# Reshaping a nanobody against a DUF1835 protein

A tryptophan set in a helix, with a phenylalanine one turn away, marks the site where this nanobody meets the DUF1835 domain-containing protein of Enterobacter hormaechei. The site also includes methionines, another tryptophan and several acidic residues.

Target sequence: MKKIRHVCQAGTAAERVHALTGGDVLAIADDASVGPLHDIDLPVPRLRAAFWEAVFNGDPDMAGMDWHRELGQIRYQLSILLREGDEIVIWAGHHPTEQLLRRRIHGWLQDISTPVYEVQCSTG

Starting nanobody: EVQLQASGGGLVQAGGSLRLSCAASRSTLSSLFVGWYRQAPGKQRELVASIFQFGSTKYPDSVKGRFAISRDNAENTVYLQMNSLKPEDTAVYYCNTVEFPYRKFWGQGTQVTVSS

Predicted structure:
């Protein structure tokens, strides 16, 4: 049976995808519409990590968060999951966060043969 | 509209186990961070387990080795397995998540009471 990997922005977008597909969805948490983007796709995104660390500074709920690891793993983890699938579906709505993620994913995937499809969501 | 709901609490004898669930009717729990918290009467809320986007976990020393957080993305549910429970673990337990760019969502807690 064909394995389809659904990918989208985390949060409300992922809620919609989960409701529509009933299945597992890879939801990417980093919000590319906010903060510095220079190193967002690098394995060690020092500027990006420092930005989020400053935003959450002093929040005990985020104590022990390894920002470099969690942010730097996004591209790598996505590439692993894509190799496990037969098809990729990117879900995106109107919000800048979702459109930026869509563009990042296409850039990451430009060298692979796996079929990539998009679903354009009408309300976000 | 319900955002996050913690459930699975109850009364248990010391040394026993409970499994808590955190589910949402409208939100995916595959976000960057999901945390379990507890608050006992007269005390500040404390983090007792966290799970990050790609599965790494963290625990304070007070529960390390006794509590285990896990996530089932297909079921959109995060669990807290609590073993070797002590009376000091008695509290209301909550789950919470962070949605960028800096939003946290809290739901109703579930009471855990550990009798000696």
């Amino acid at each position: 049976m064909k394995k389809i990997r659904h990918v989208c922005q985390a949060g409300t977008a992922a809620e919609r995808v989960h409701a529509l597909t009933g299945g597992d969805v890879l939801a990417i948490a980093d919000d590319a519409s906010v903060g510095p983007l220079h190193d967002i796709d690098l394995p060690v995104p020092r500027l990006r990590a420092a930005f989020w660390e400053a935003v959450f500074n002093g929040d005990p709920d985020m104590a022990g968060m390894d920002w470099h690891r969690e942010l730097g793993q996004i591209r790598y983890q996505l590439s692993i999951l894509l190799r496990e699938g037969d098809e990729i579906v990117i879900w995106a709505g109107h919000h800048p966060t979702e459109q930026l993620l869509r563009r990042r994913i296409h850039g990451w995937l430009q060298d692979i043969s796996t079929p990539v499809y998009e679903v354009q969501c009408s309300t976000g | 509209e319900v955002q996050l709901q913690a459930s699975g609490g109850g009364l248990v004898q010391a040394g026993g186990s409970l499994r808590l669930s955190c589910a949402a009717s409208r939100s995916t729990l595959s976000s960057l961070f999901v945390g379990w918290y507890r608050q006992a009467p007269g005390k500040q809320r404390e983090l007792v387990a966290s799970i990050f986007q790609f599965g790494s976990t963290k625990y304070p020393d007070s529960v390390k080795g006794r509590f285990a957080i896990s996530r089932d993305n297909a079921e959109n549910t995060v669990y807290l397995q609590m073993n070797s429970l002590k009376p000091e673990d008695t509290a209301v337990y909550y789950c919470n998540t962070v949605e960028f760019p800096y939003r946290k969502f809290w739901g109703q807690g579930t009471q855990v009471t550990v009798s000696s």

Every structure and outcome here comes from computation, not from measurement. Residues are numbered sequentially along each chain, not by an antibody scheme. Each variant is built from and compared with the current lead, the best design so far.

## F33Y+F100Y+K104R

The F33Y+F100Y+K104R variant is predicted to be a stronger binder than the starting nanobody. Both tyrosines keep the contacts of the rings they replace: Y33 in CDR1 lies against target M62, and Y100 in CDR3 sits among target A29, D30, W52, F56 and W67. Also in CDR3, R104 preserves the salt bridges to target D59 and D61, while framework Y37 gains a hydrogen bond to the latter. No single swap can take the credit, and all three carry forward.

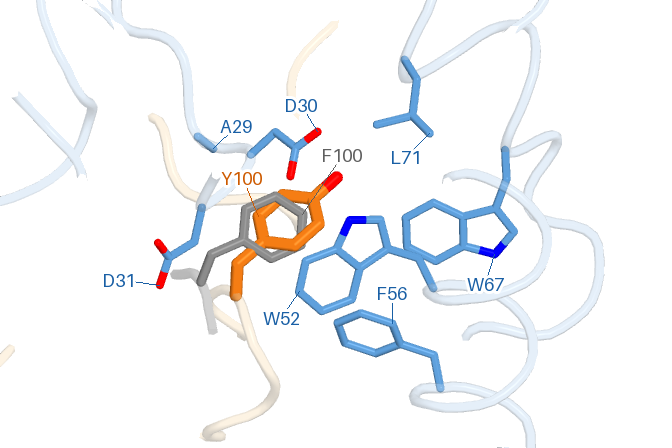
F100Y among target A29, D30, W52, F56 and W67, with the old side chain gray, the new one orange and target residues blue. Dashes in these pictures mark polar contacts in a single prediction; some don't hold up in repeat predictions, and the text doesn't count them.

## S30Q

Let's talk about S30Q. It helps predicted binding. The CDR1 serine only grazes the target, whereas glutamine hydrogen-bonds to the backbone of target V25 and A27. The longer side chain probably lets its amide reach backbone groups that serine cannot. The swap joins the current lead.

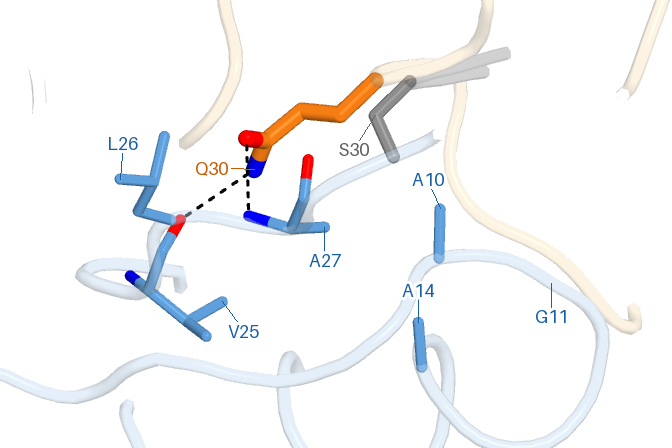
S30Q beside target V25, L26 and A27.

## Y33I

Y33I in the binder: likely a far poorer binder than the current lead. Isoleucine still touches target D61 and M62, but the pose shifts and binder Q30 loses its hydrogen bond to target V25. The flat ring may seat CDR1 in a way a branched chain cannot. Y33 stays.

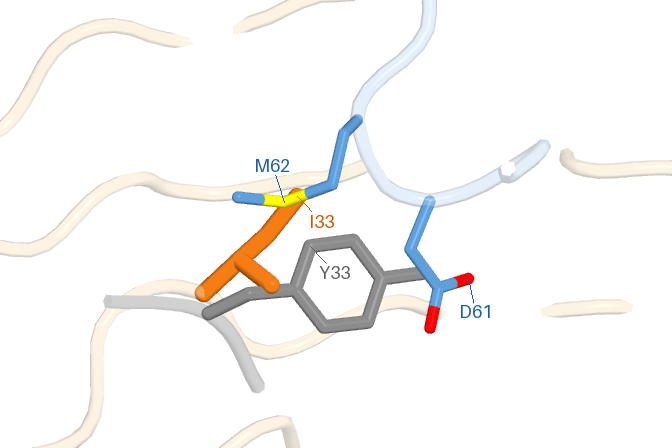
Y33I next to target D61 and M62.

## F54V

The F54V variant is modelled as a stronger binder than the current lead. This CDR2 residue gives up contact with target I74 and Q77, but still rests on E70 and Q73 and keeps its backbone hydrogen bond to E70. The contacts do not explain the gain, though a smaller side chain may fit this largely polar stretch of helix more easily. V54 carries forward.

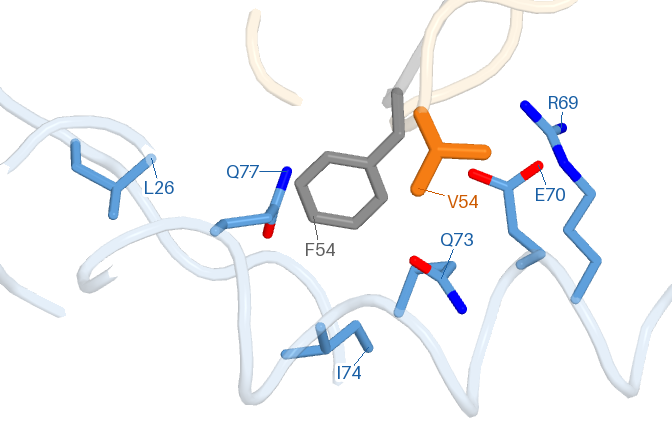
F54V alongside target E70, Q73, I74 and Q77.

## S27A+K58L+P101T

Now consider S27A+K58L+P101T. It badly hurts predicted binding. In CDR1, alanine keeps serine's contact with target G11. In CDR2, L58 trades a hydrogen bond to the backbone of target A63 for contact with G64. In CDR3, T101 loses proline's fit against target V34 and W52. Either loss could matter, and none of the swaps is kept.

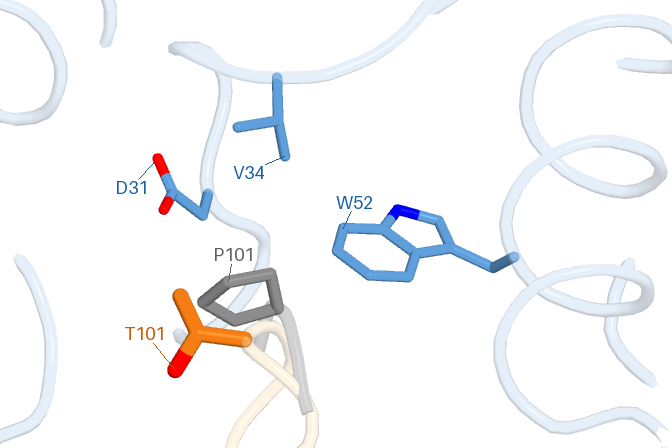
P101T near target D31, V34 and W52.

## S27Y

S27Y on its own: likely a much poorer binder than the current lead. Where serine touches target G11, tyrosine spreads across target A14, E15, H18, V25 and A27. Its CDR1 neighbors pay for this, with R26 losing its backbone hydrogen bond to target T12 and Q30 its bond to target V25. The bulky ring seems to displace better interactions than it adds, and S27 remains.

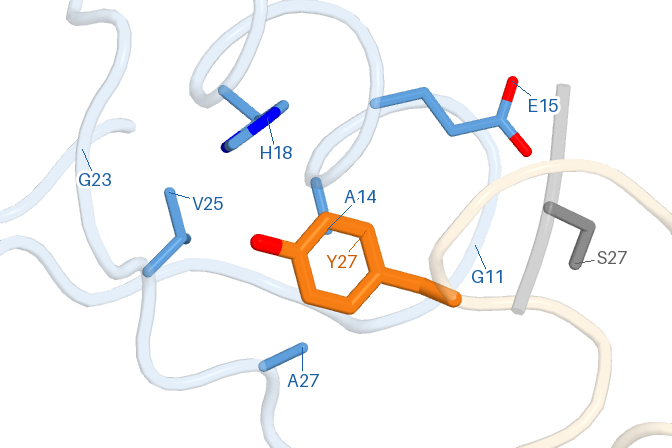
S27Y near target A14, E15, H18, V25 and A27, with the old binder laid onto the new pose.

## L32I

The L32I variant is expected to be a weaker binder than the current lead. Both isomers reach from CDR1 to target F56, M62, M65 and W67, although binder P101 loses touch with target V34. Branching closer to the backbone may suit this hydrophobic patch less well. Leucine is retained.

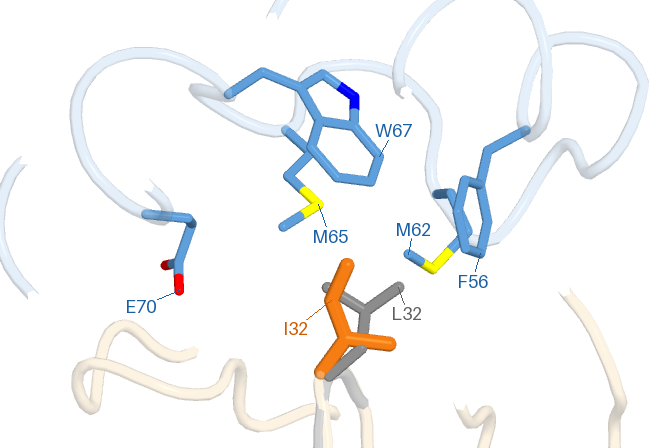
L32I among target F56, M62, M65 and W67.

## T28I+L32F+S56I

Let's talk about T28I+L32F+S56I. It sharply reduces predicted binding. In the current lead, T28 contacts target A10 and A14, L32 occupies the hydrophobic patch, and S56 in CDR2 brushes target R69 and E70. The variant cannot be placed reliably on the target, so its contacts are unknown and no one swap can be blamed. All are dropped.

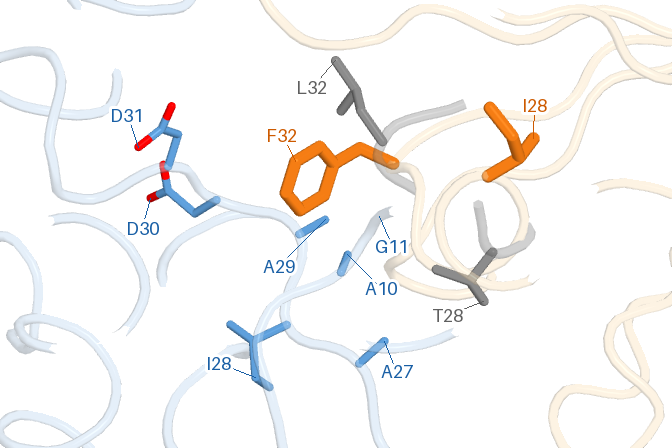
L32F and T28I laid onto the earlier design's pose, with target A10, G11 and A27 through D31.

## S27G

S27G in the binder: likely on par with the current lead. Contact with target G11 gives way to a backbone hydrogen bond to target E15. Binder R26 gains a salt bridge to that glutamate but loses its bond to target T12. These changes may cancel out, and the lead keeps serine.

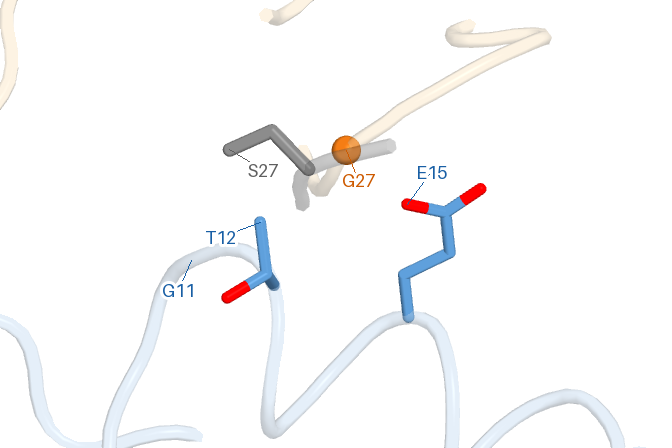
S27G beside target G11, T12 and E15.

## Y102S

The Y102S variant is about the same as the current lead in computed binding. This CDR3 position still touches target F56 but loses its contact and hydrogen bond with target D59, suggesting that they contribute little overall. The lead is unchanged.

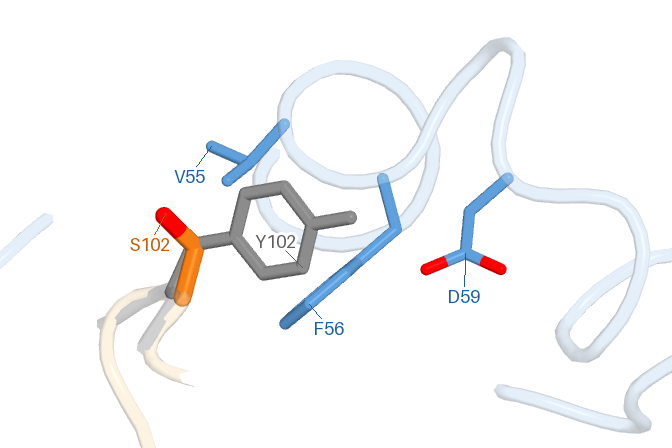
Y102S near target V55, F56 and D59.

## S27L+Y100R+Y102G

Take S27L+Y100R+Y102G. It greatly weakens modelled binding. Binder L27 still meets target G11, but neither R100 nor G102 holds a lasting contact. Replacing a ring with a charge beside target W52, F56 and W67 is a plausible cause, though this variant does not isolate it. The swaps are discarded.

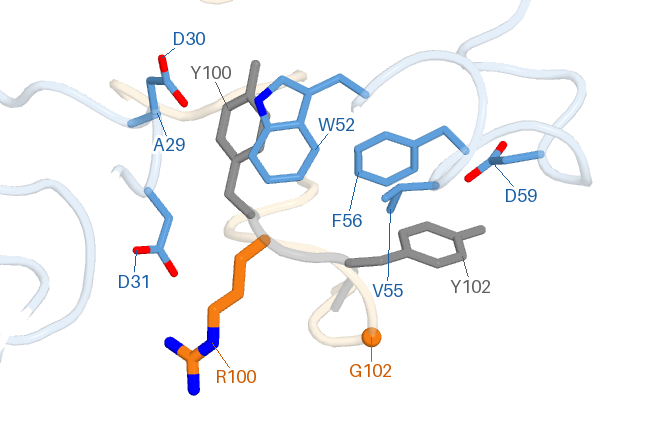
Y100R and Y102G with target D30, W52, F56 and D59.

## Y102R

Y102R in the binder: likely level with the current lead. Arginine lies against target V55 and F56 and, despite its charge, forms no salt bridge with target D59, the tyrosine's hydrogen-bond partner. Together with the serine result, this points to a tolerant position. Y102 stays.

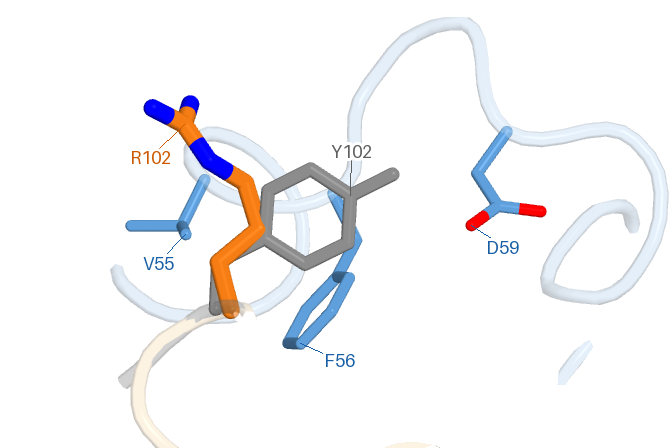
Y102R near target V55, F56 and D59.

## Q30S+Y33R+Q53R

The Q30S+Y33R+Q53R variant is predicted to be a far weaker binder than the current lead. R33 adds a salt bridge to target D61, and R53 in CDR2 leaves target A29 and forms one with E70. However, the pose shifts, S30 gives up glutamine's hydrogen bonds, and binder R26, S27 and T28 lose contacts. The new charge pairs apparently cannot make up for loosening CDR1. The lead stands.

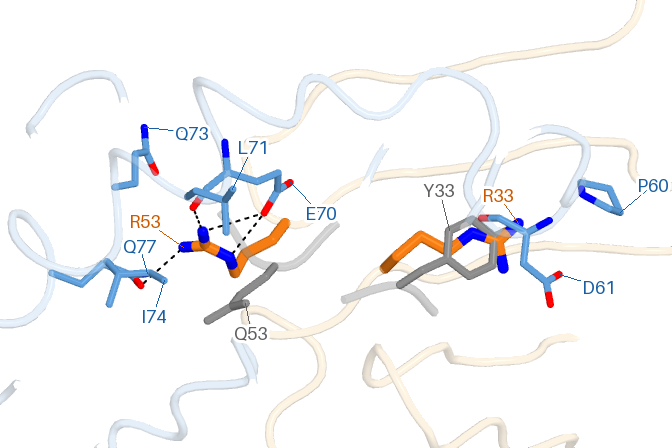
Q53R and Y33R with target D61, E70 and Q77.

## K58E

Let's talk about K58E. It severely hurts predicted binding. Lysine donates a hydrogen bond to the backbone of target A63, which a charged glutamate cannot do. E58 instead pairs with target R69 in a different pose, so that salt bridge probably comes at the expense of the original fit. K58 is kept.

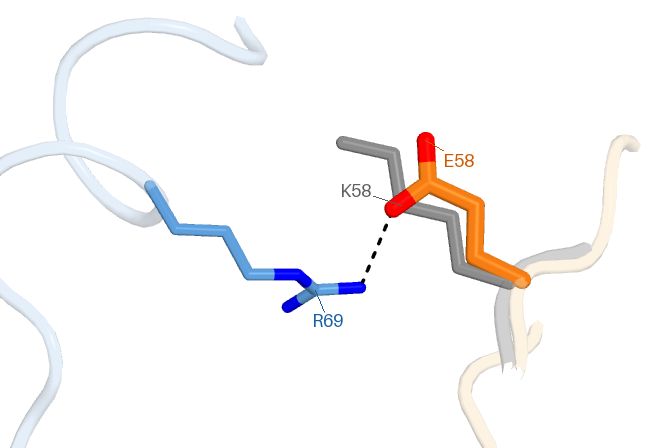
K58E and target R69, with the old binder laid onto the new pose.

## Y100I

Y100I in the binder: likely a far poorer binder than the current lead. Isoleucine retains target W52 and F56 and picks up D31, but no longer reaches A29, D30 or W67. Hydrophobicity alone seems insufficient here without the length and flat face of a ring. The swap is dropped.

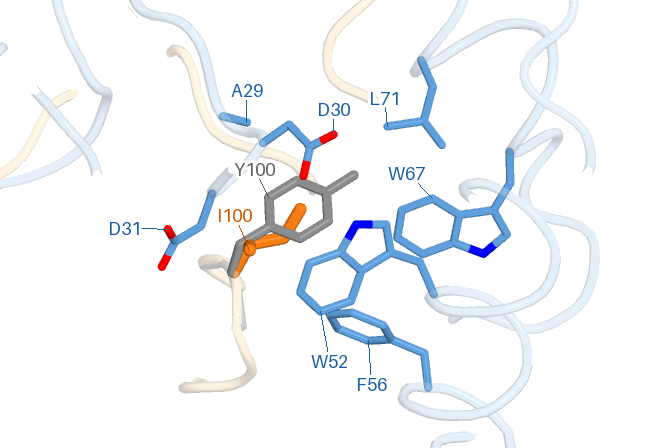
Y100I among target A29, D30, D31, W52, F56 and W67.

## Y100G

The Y100G variant is computed to be a much weaker binder than the current lead. With no side chain, the position only skims target W52 and F56. Binder L32 and Y102 also lose target F56, and V98 loses target M62, suggesting that the ring supports the packing around it. Y100 remains.

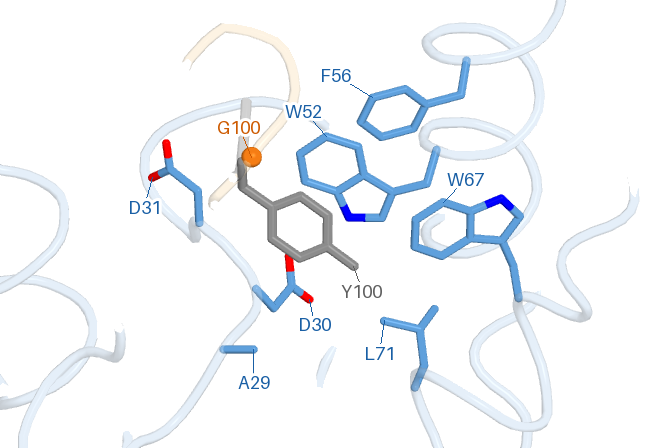
Y100G with target A29, D30, W52, F56 and W67.

## V98M

Consider V98M. It leaves predicted binding essentially unchanged. Valine and methionine both reach from CDR3 to target F56 and M62, so there appears to be room for a longer hydrophobic chain but little reward for it. The lead keeps valine.

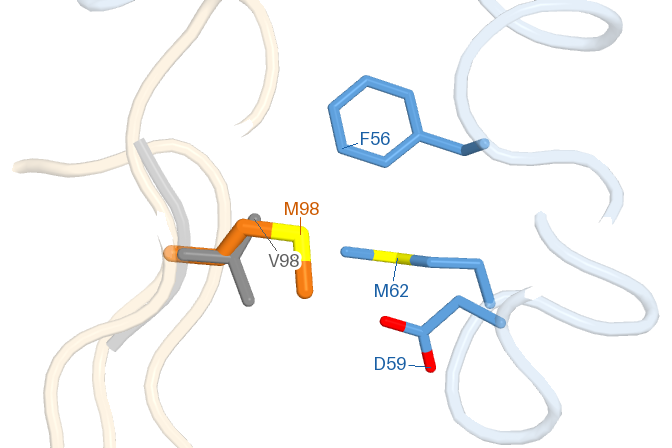
V98M beside target F56, D59 and M62.

## S56T

S56T in the binder: likely on par with the current lead. Threonine turns a glancing contact with target R69 into a hydrogen bond. Such bonds often gain little because they replace bonds to water, which may be the case here. The swap is not adopted.

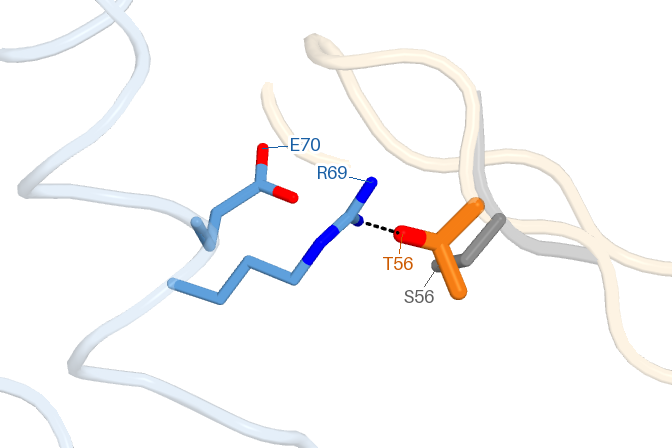
S56T next to target R69 and E70.

## What this target wants from a binder

The best design overall is S30Q+F33Y+F54V+F100Y+K104R. It is predicted to bind far better than the starting nanobody, with a confidently modelled interface.

Final nanobody: EVQLQASGGGLVQAGGSLRLSCAASRSTLQSLYVGWYRQAPGKQRELVASIFQVGSTKYPDSVKGRFAISRDNAENTVYLQMNSLKPEDTAVYYCNTVEYPYRRFWGQGTQVTVSS

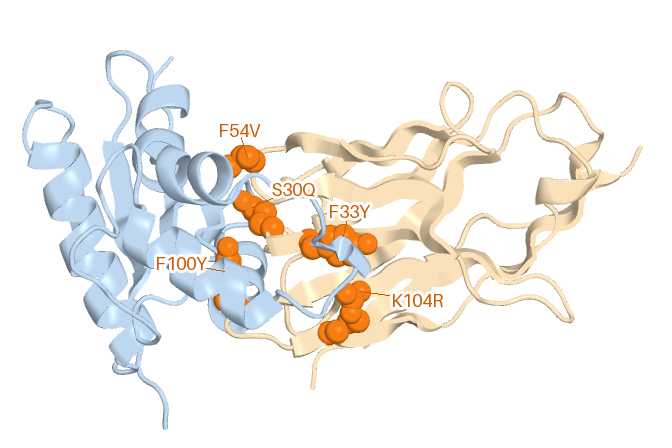
The whole final complex, with the target pale blue, the binder pale orange and side chains that differ from the start as orange spheres.

The predictions favor a closely fitted hydrophobic center: an aromatic ring at binder position 100 against target W52, F56 and W67, leucine at binder position 32, and tyrosine over isoleucine at 33, beside target M62. Binder P101 also rests against this center, though it is never changed alone.

Around it, they favor long hydrogen-bond donors that reach the target's backbone, namely binder Q30 and K58, and a compact valine over phenylalanine at 54. A positive side chain at binder position 104 pairs with target D59 and D61, although its separate contribution is untested. Binder positions 56, 98 and 102 tolerate the single swaps tried, without gain.

The predictions argue against a bulky ring at binder position 27, removing the ring at 33 or 100, and a negative charge at 58. Extra packing or a new salt bridge is a poor trade in these models when it moves the pose or pulls CDR1 away from its existing contacts.